The starting design is a 67-residue minibinder that rests its second and third helices against a helical face of its target, a rubrerythrin diiron-binding domain-containing protein from a Thermoplasmatota archaeon.

Target sequence: MRNDVEEISFKELLGYSIEGEEVAHEAYMEISEKLSGLASDRFQNLAKDELDHKQKLLKLHEHEFGDKEYIIPKGEGFPPHEGDFIKIDTDKLNSLISTLESAIEAEKDAYELYYRLAEKIGKHSALFNYIALMEKGHQVSLEEEKEMYEEILKEKAKREDITIDELGFSRYE

Starting binder: FAEEFARRAEELAREVSGPLRGEARFFLRIFRVLVARYADDSEESRERIANLFNQFEAAVEYLRARQ

Structure prediction before any mutation:
């Protein structure tokens, strides 16, 4: 008989991951709706990735546990997923930079979670490594975007009215 | 050292065909960016690049299995 503690621990980690993807999807969608043009498109792409991750994890949950009724665990080791970085004033570049800093930290936390899952649950390590590398890519993309905005602030300090829509650039170029 | 891993990563990404090629190209871009960040000759940087390559290889294998 397989130890029930081991199965519950995996189920809890998987449920935590699924909830994290939902929170991230909602966060990126909300940011995208407050923006326009290319900036909005970049956040929509991030949101799409997080939804795709959630769907893959739900499919795994159904395969392993017979349904998609995941558990949202609480207590030590399961800090609440934070969405506070979502609520930004898109009219100010400084507020967006601060939001990007928070998103970067959330992506780092997600990477560590999937890295740990890949080590712990070897049976599914290919999926967890795939998602981990996606989250690392999100981190890099957000860092690049933040660096661009920071350089603009440094060069344009006297233009306090610079908006996100003026800055457009491609996620994948 | 870093150039060798970059070349191997490019070869692996080329093995992904069809609709998933874009994701393989995204992973390759990210790998190249991170390798450039680690491009000193320190032992720590060499270990980071090797570990990153192992993750990249696993992610590409996941893509190939889903075609």
């Amino acid at each position: 008989m397989r130890n029930d503690v081991e199965e519950i621990s995996f189920k809890e980690l998987l449920g935590y991951s699924i909830e994290g993807e939902e929170v991230a999807h909602e966060a990126y969608m909300e940011i995208s709706e407050k923006l326009s043009g290319l900036a909005s498109d970049r956040f929509q792409n991030l949101a799409k990735d997080e939804l795709d991750h959630k769907q893959k994890l739900l499919k795994l949950h159904e395969h392993e546990f017979g349904d998609k009724e995941y558990i949202i665990p609480k207590g030590e080791g399961f800090p609440p997923h934070e969405g506070d970085f979502i609520k930004i004033d898109t009219d100010k570049l400084n507020s967006l930079i601060s939001t990007l800093e928070s998103a970067i930290e959330a992506e780092k936390d997600a990477y560590e979670l999937y890295y740990r899952l890949a080590e712990k649950i070897g049976k599914h390590s290919a999926l967890f490594n795939y998602i981990a590398l996606m989250e690392k890519g999100h981190q890099v993309s957000l860092e690049e975007e933040k660096e661009m905005y920071e350089e603009i602030l440094k060069e344009k300090a006297k233009r306090e009215d610079i908006t996100i829509d003026e800055l457009g650039f491609s996620r994948y170029e | 050292f870093a150039e060798e891993f970059a070349r191997r990563a490019e070869e692996l990404a080329r093995e992904v065909s069809g609709p998933l090629r874009g994701e393989a190209r995204f992973f390759l871009r990210i790998f190249r960016v991170l390798v450039a960040r680690y491009a000193d000759d320190s032992e720590e940087s060499r270990e980071r690049i090797a570990n990153l390559f192992n993750q990249f290889e696993a992610a590409v294998e996941y893509l190939r299995a889903r075609q």

On binder helix 2, Phe26, Phe27, Ile30 and Leu34 cover the target from Tyr130 to Val140, while Arg29 and Arg37 form salt bridges with target Glu144 and Glu143. On helix 3, Phe56, Ala59, Tyr62 and Leu63 gather around target Tyr130 and Leu133. All structures and binding outcomes here are computed predictions, with nothing measured. Each candidate is built from the working design, the best so far, and compared with it.

Does I30T+N51D improve binding over the starting design?

Prediction: Yes, modelled binding improves, and both substitutions are carried forward. Binder Ile30 lies against target Gly137 and Val140, whereas the smaller, more polar Thr30 meets Lys136 and Gly137 and may fit more easily against that helix. Binder position 51 has no lasting target contact before or after, but neither substitution is tested alone.

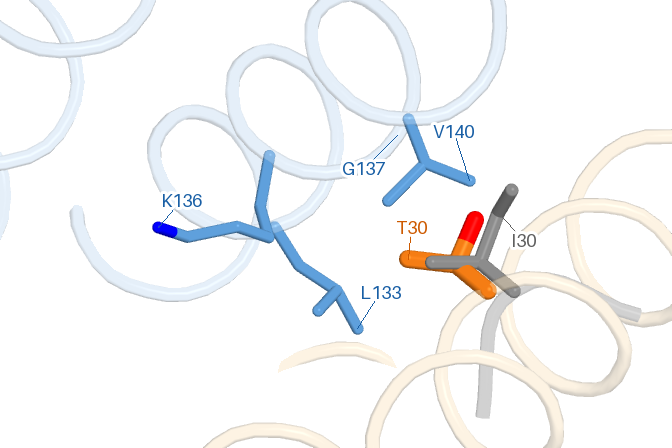
I30T with target Leu133, Lys136, Gly137 and Val140, showing the old side chain in gray, the new in orange and the target residues in blue. Each close-up shows one of several predicted models, with close polar atoms joined by dashes; the text goes by what most predictions agree on, which may be fewer bonds.

True or false: with L34E+A59K, the binder no longer binds as well as the working design.

Prediction: True, it is expected to bind far less well, and no reliable pose emerges. Binder Leu34 ordinarily touches target Lys136 and Val140, and binder Ala59 touches target Leu133. Burying charges at these largely nonpolar contacts is probably costly.

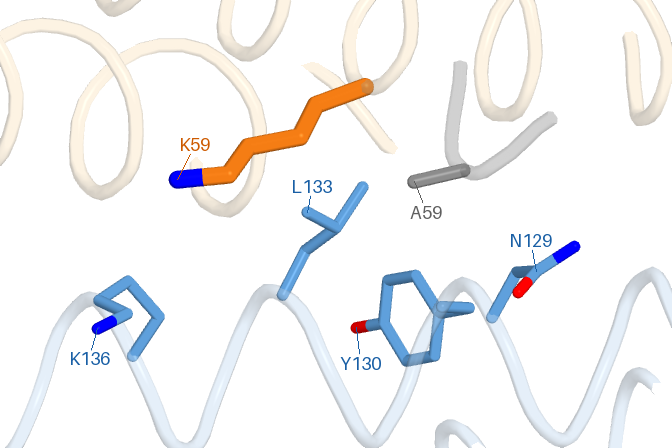
A59K beside target Asn129, Tyr130, Leu133 and Lys136.

Does F26E+R37E push affinity up or down?

Prediction: Down, as computed. Binder Phe26 covers target Met134 and Gly137, and binder Arg37 pairs with target Glu143, but neither glutamate holds a contact. Packing of binder Glu23 and Leu34 against target Tyr130 and Val140, respectively, also disappears. The target's nearby acidic residues may repel the new negative charges.

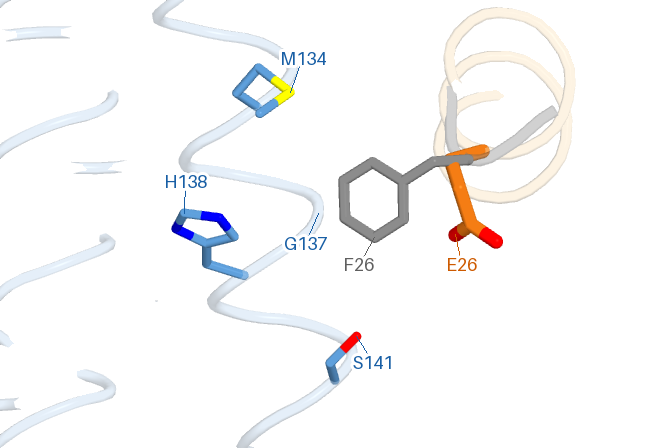
F26E with target Met134, Gly137, His138 and Ser141.

What is the expected binding outcome of F56H+Y62E?

Prediction: Probably much diminished binding, with no dependable placement on the target. In the working design, Phe56 meets target Leu133, and Tyr62 spans target Lys56, Ala126, Leu127 and Tyr130. Smaller, more polar side chains presumably cannot supply the same hydrophobic cover.

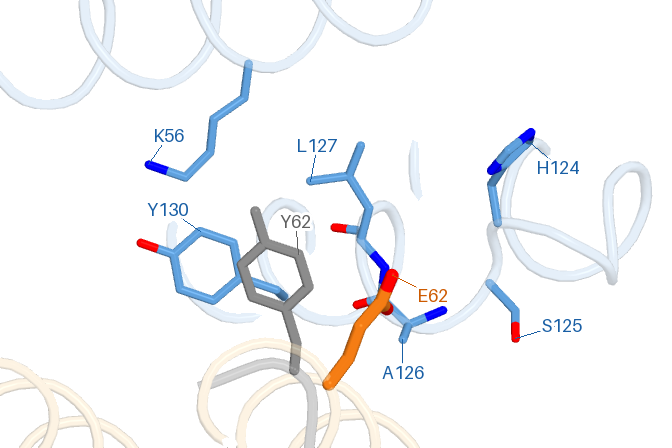
Y62E, overlaid on the earlier design's pose, near target Lys56, Ala126, Leu127 and Tyr130.

With Y62W+L63F, does the binder become less sticky toward the target?

Prediction: Yes, it is predicted to be far less sticky, and its position becomes uncertain. Binder Tyr62 and Leu63 both lean on target Tyr130. The replacements are hydrophobic but larger, so crowding around that ring is a plausible cause.

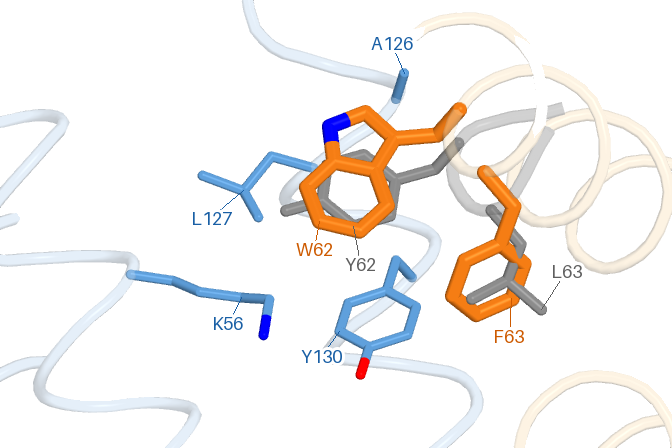
Y62W+L63F beside target Lys56, Ala126, Leu127 and Tyr130.

Does the V33G+A59I candidate lose affinity for the target?

Prediction: Yes, much of the predicted affinity is lost, and no convincing complex forms. Glycine removes the side chain that binder Val33 lays against target Val140 and may loosen helix 2. Isoleucine adds branched bulk where binder Ala59 meets target Leu133. Either could be responsible.

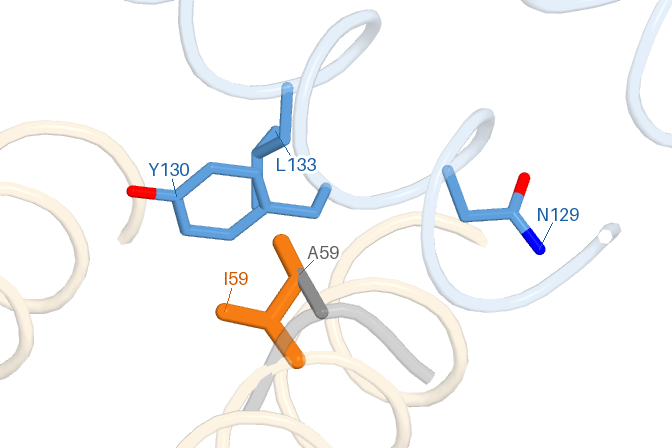
A59I with target Asn129, Tyr130 and Leu133.

Compared with the working design, does F27L+Q55V improve binding?

Prediction: Yes, computed binding improves, and both substitutions join the working design. Binder Leu27 keeps the phenylalanine's contacts with target Tyr130, Leu133 and Met134. Binder Gln55 hydrogen-bonds to target Tyr111 and Asn129, whereas valine nestles against target Tyr115 and Asn129. Binder Glu23 stops packing against target Tyr130 but keeps its hydrogen bond. Compact nonpolar contact may be worth more here than the glutamine's hydrogen bonds, though the gain belongs to the pair.

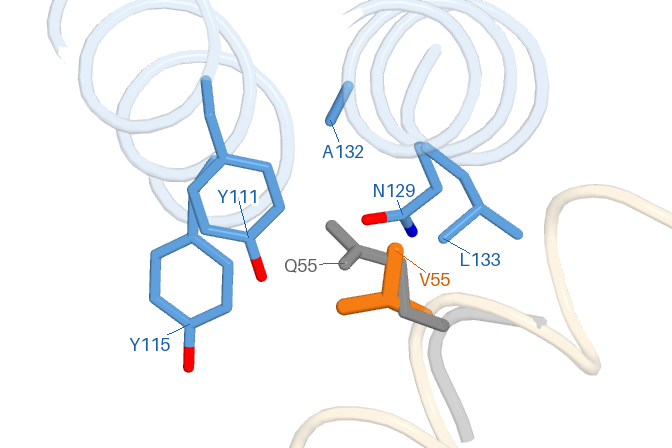
Q55V among target Tyr111, Tyr115, Asn129, Ala132 and Leu133.

True or false: L34I+R37L binds less well than the working design.

Prediction: False; modelled binding is about the same, and the candidate is not kept. Binder Ile34 reaches target Lys136 and Val140 just as leucine does. Binder Leu37 gives up the salt bridge to target Glu143, which suggests that this bridge is dispensable here.

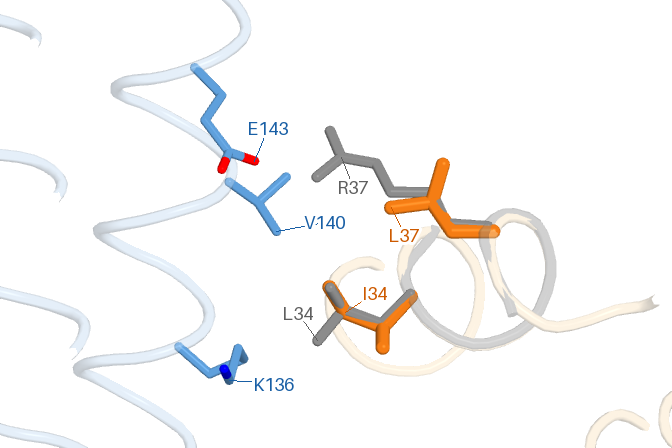
L34I+R37L near target Lys136, Val140 and Glu143.

Which way does L27K+V55I move affinity, up or down?

Prediction: Sharply down in the model, leaving no trustworthy pose. Lysine brings a charge to where binder Leu27 sits among target Tyr130, Leu133 and Met134, a likely penalty. Enlarging binder Val55 beside target Tyr115 and Asn129 may also contribute.

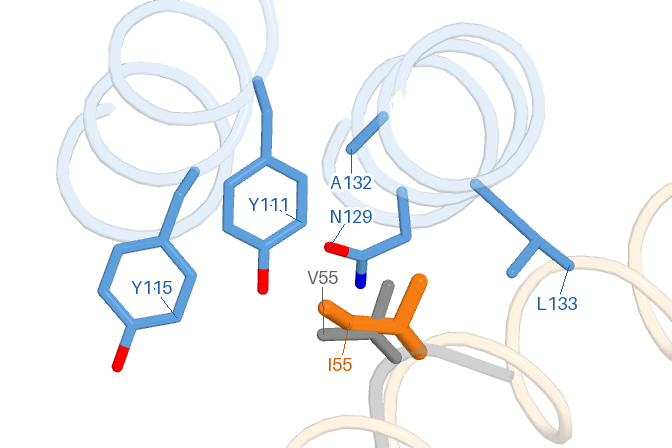
V55I with target Tyr111, Tyr115, Asn129, Ala132 and Leu133.

What binding outcome is expected from L27F+L52I?

Prediction: Probably unchanged binding, so the working design stands. Binder Phe27 touches the same three target residues as leucine, and binder Ile52 settles against target Tyr111, which Leu52 only grazes. Binder Glu23 and Val55 gain packing against target Tyr130 and Leu133, respectively. The contacts do not explain why these additions bring no benefit.

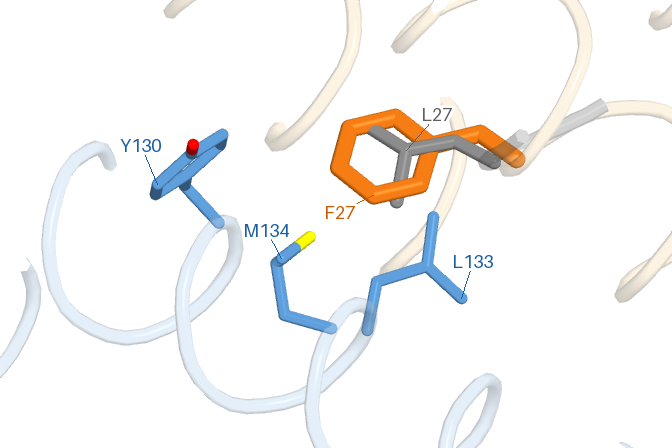
L27F beside target Tyr130, Leu133 and Met134.

Does A59M+L63H make the binder less sticky?

Prediction: Yes, much less sticky by computation, with no clear docking position. Binder Ala59 fits against target Tyr130 and Leu133, where a long methionine may lack room. Histidine also makes binder position 63 more polar where leucine touches target Tyr130.

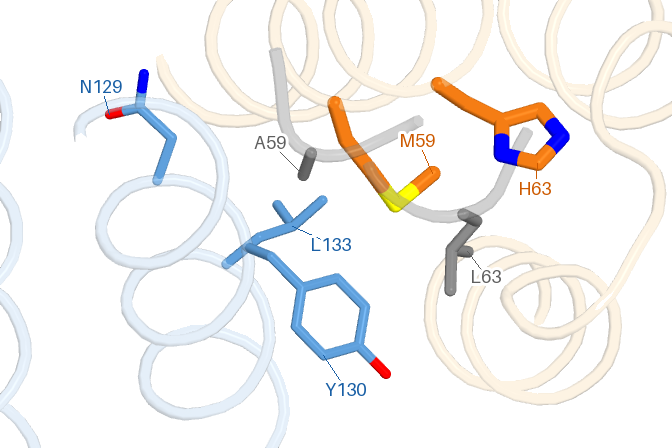
A59M+L63H near target Asn129, Tyr130 and Leu133.

Is affinity lost with L34K+F56W?

Prediction: Yes, predicted affinity falls steeply, and the binder cannot be placed reliably. Replacing binder Leu34, which rests on target Lys136 and Val140, with lysine could bring like charges together. Tryptophan may also overfill the space binder Phe56 occupies beside target Leu133.

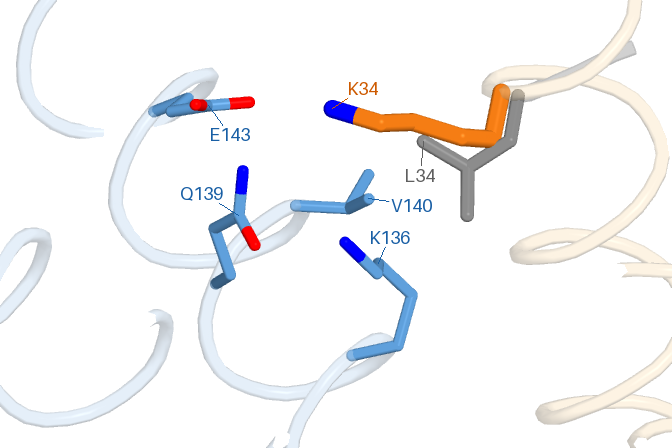
L34K with target Lys136, Gln139, Val140 and Glu143.

Does L27I+R29G bind better than the working design?

Prediction: No, modelled binding declines. Binder Ile27 retains target Leu133 but loses Tyr130 and Met134, suggesting that branching near the backbone suits this site poorly. Binder Gly29 forfeits the salt bridge to target Glu144, and binder Glu23 loses its hydrogen bond to target Tyr130. These losses cannot be weighed separately.

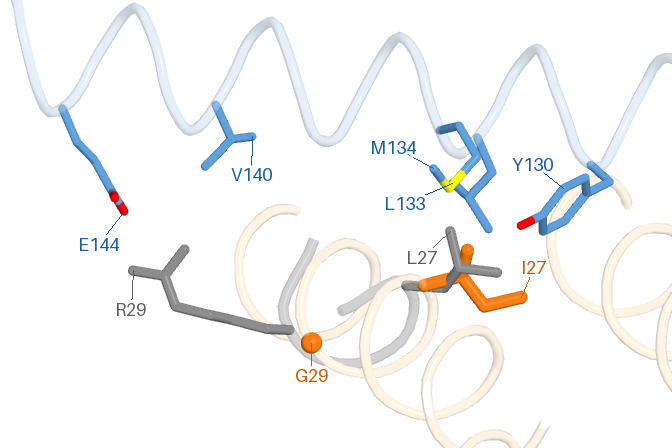
L27I+R29G near target Tyr130, Leu133, Met134, Val140 and Glu144.

True or false: with L27Y+R37A, binding falls short of the working design's.

Prediction: True, it is expected to fall far short, without a credible pose. Alanine cannot make binder Arg37's bridge to target Glu143, but L34I+R37L tolerates that loss. Suspicion therefore leans toward binder Tyr27, whose hydroxyl may fit badly among target Tyr130, Leu133 and Met134, where leucine and phenylalanine both sit comfortably.

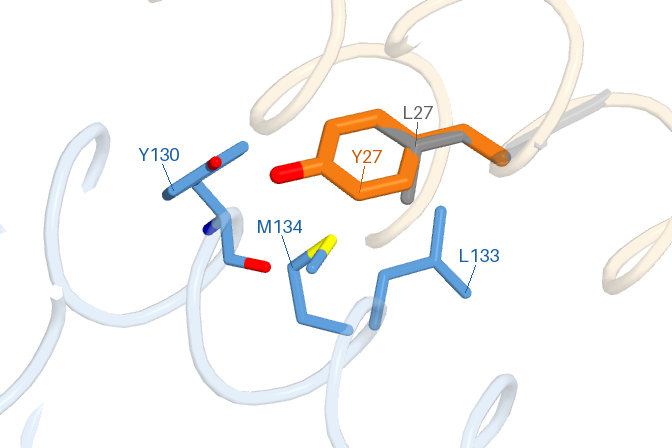
L27Y, overlaid on the earlier design's pose, with target Tyr130, Leu133 and Met134.

What is the expected effect of L27I+A59V on binding?

Prediction: Probably greatly diminished binding, with the pose left unresolved. Binder Leu27 and Ala59 both contact target Tyr130 and Leu133, so two side chains branched near the backbone may disrupt one shared patch. The drop exceeds that of L27I+R29G, hinting that even valine is too bulky at position 59.

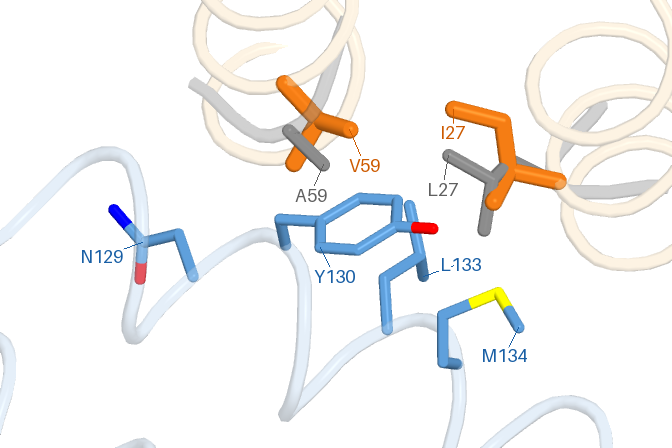
L27I+A59V beside target Asn129, Tyr130, Leu133 and Met134.

Does the L34I+R66K candidate lose affinity?

Prediction: No, computed affinity is roughly preserved, and the working design is retained. Binder Ile34 again touches target Lys136 and Val140. Binder Arg66 lies near the like charge of target Lys56, while Lys66 has no persistent contact. Binder Arg37 gains a salt bridge to target Glu147, binder Tyr38 a hydrogen bond to target Glu143, and binder Leu52 packing against target Tyr111. The contacts leave the lack of improvement unexplained.

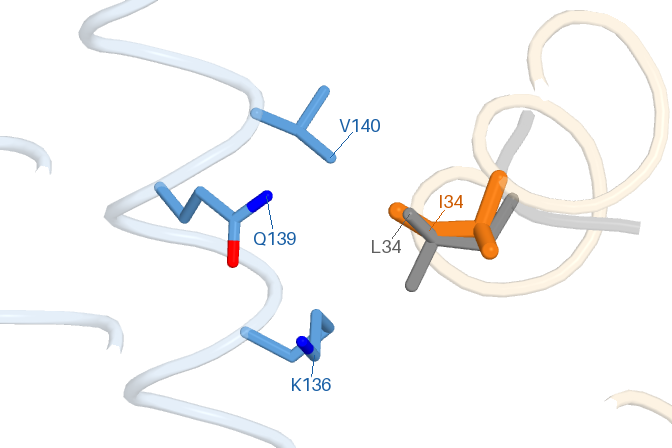
L34I with target Lys136, Gln139 and Val140.

The best design overall carries F27L+I30T+N51D+Q55V. It has a confidently modelled interface and is predicted to bind far better than the start.

Final binder: FAEEFARRAEELAREVSGPLRGEARFLLRTFRVLVARYADDSEESRERIADLFNVFEAAVEYLRARQ

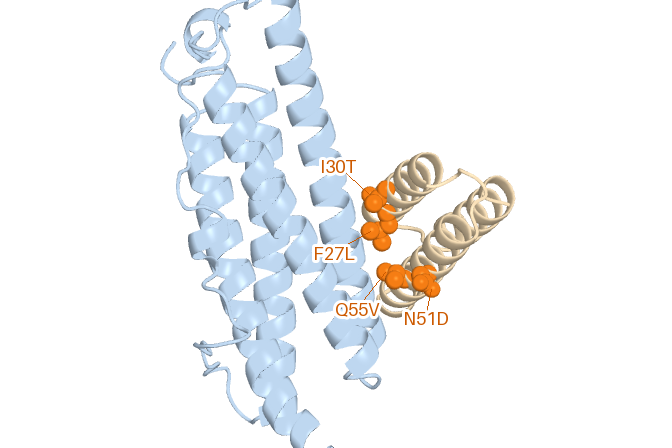
The final complex, with the target in pale blue, the binder in pale orange and the side chains that differ from the start as orange spheres.

Against this target, the predictions favor closely fitted nonpolar side chains around target Tyr130, Leu133 and Met134. On the binder, that means leucine or phenylalanine at 27 and a small alanine at 59, flanked by Phe26, Phe56, Tyr62 and Leu63. They also favor compact residues at binder positions 30 and 55, here threonine and valine, with Val33 and either leucine or isoleucine at 34 covering target Val140. At the edges, the best design keeps binder Glu23 hydrogen-bonded to target Tyr130 and binder Arg29 paired with target Glu144, while binder Arg37 appears replaceable by leucine.

Because the substitutions come in pairs, each positional preference is an inference. With that caution, the predictions favor a binder that avoids charges at 26, 27, 34, 59 and 62, isoleucine or tyrosine at 27, anything larger than alanine at 59, and bulkier or more polar replacements at 56, 62 and 63.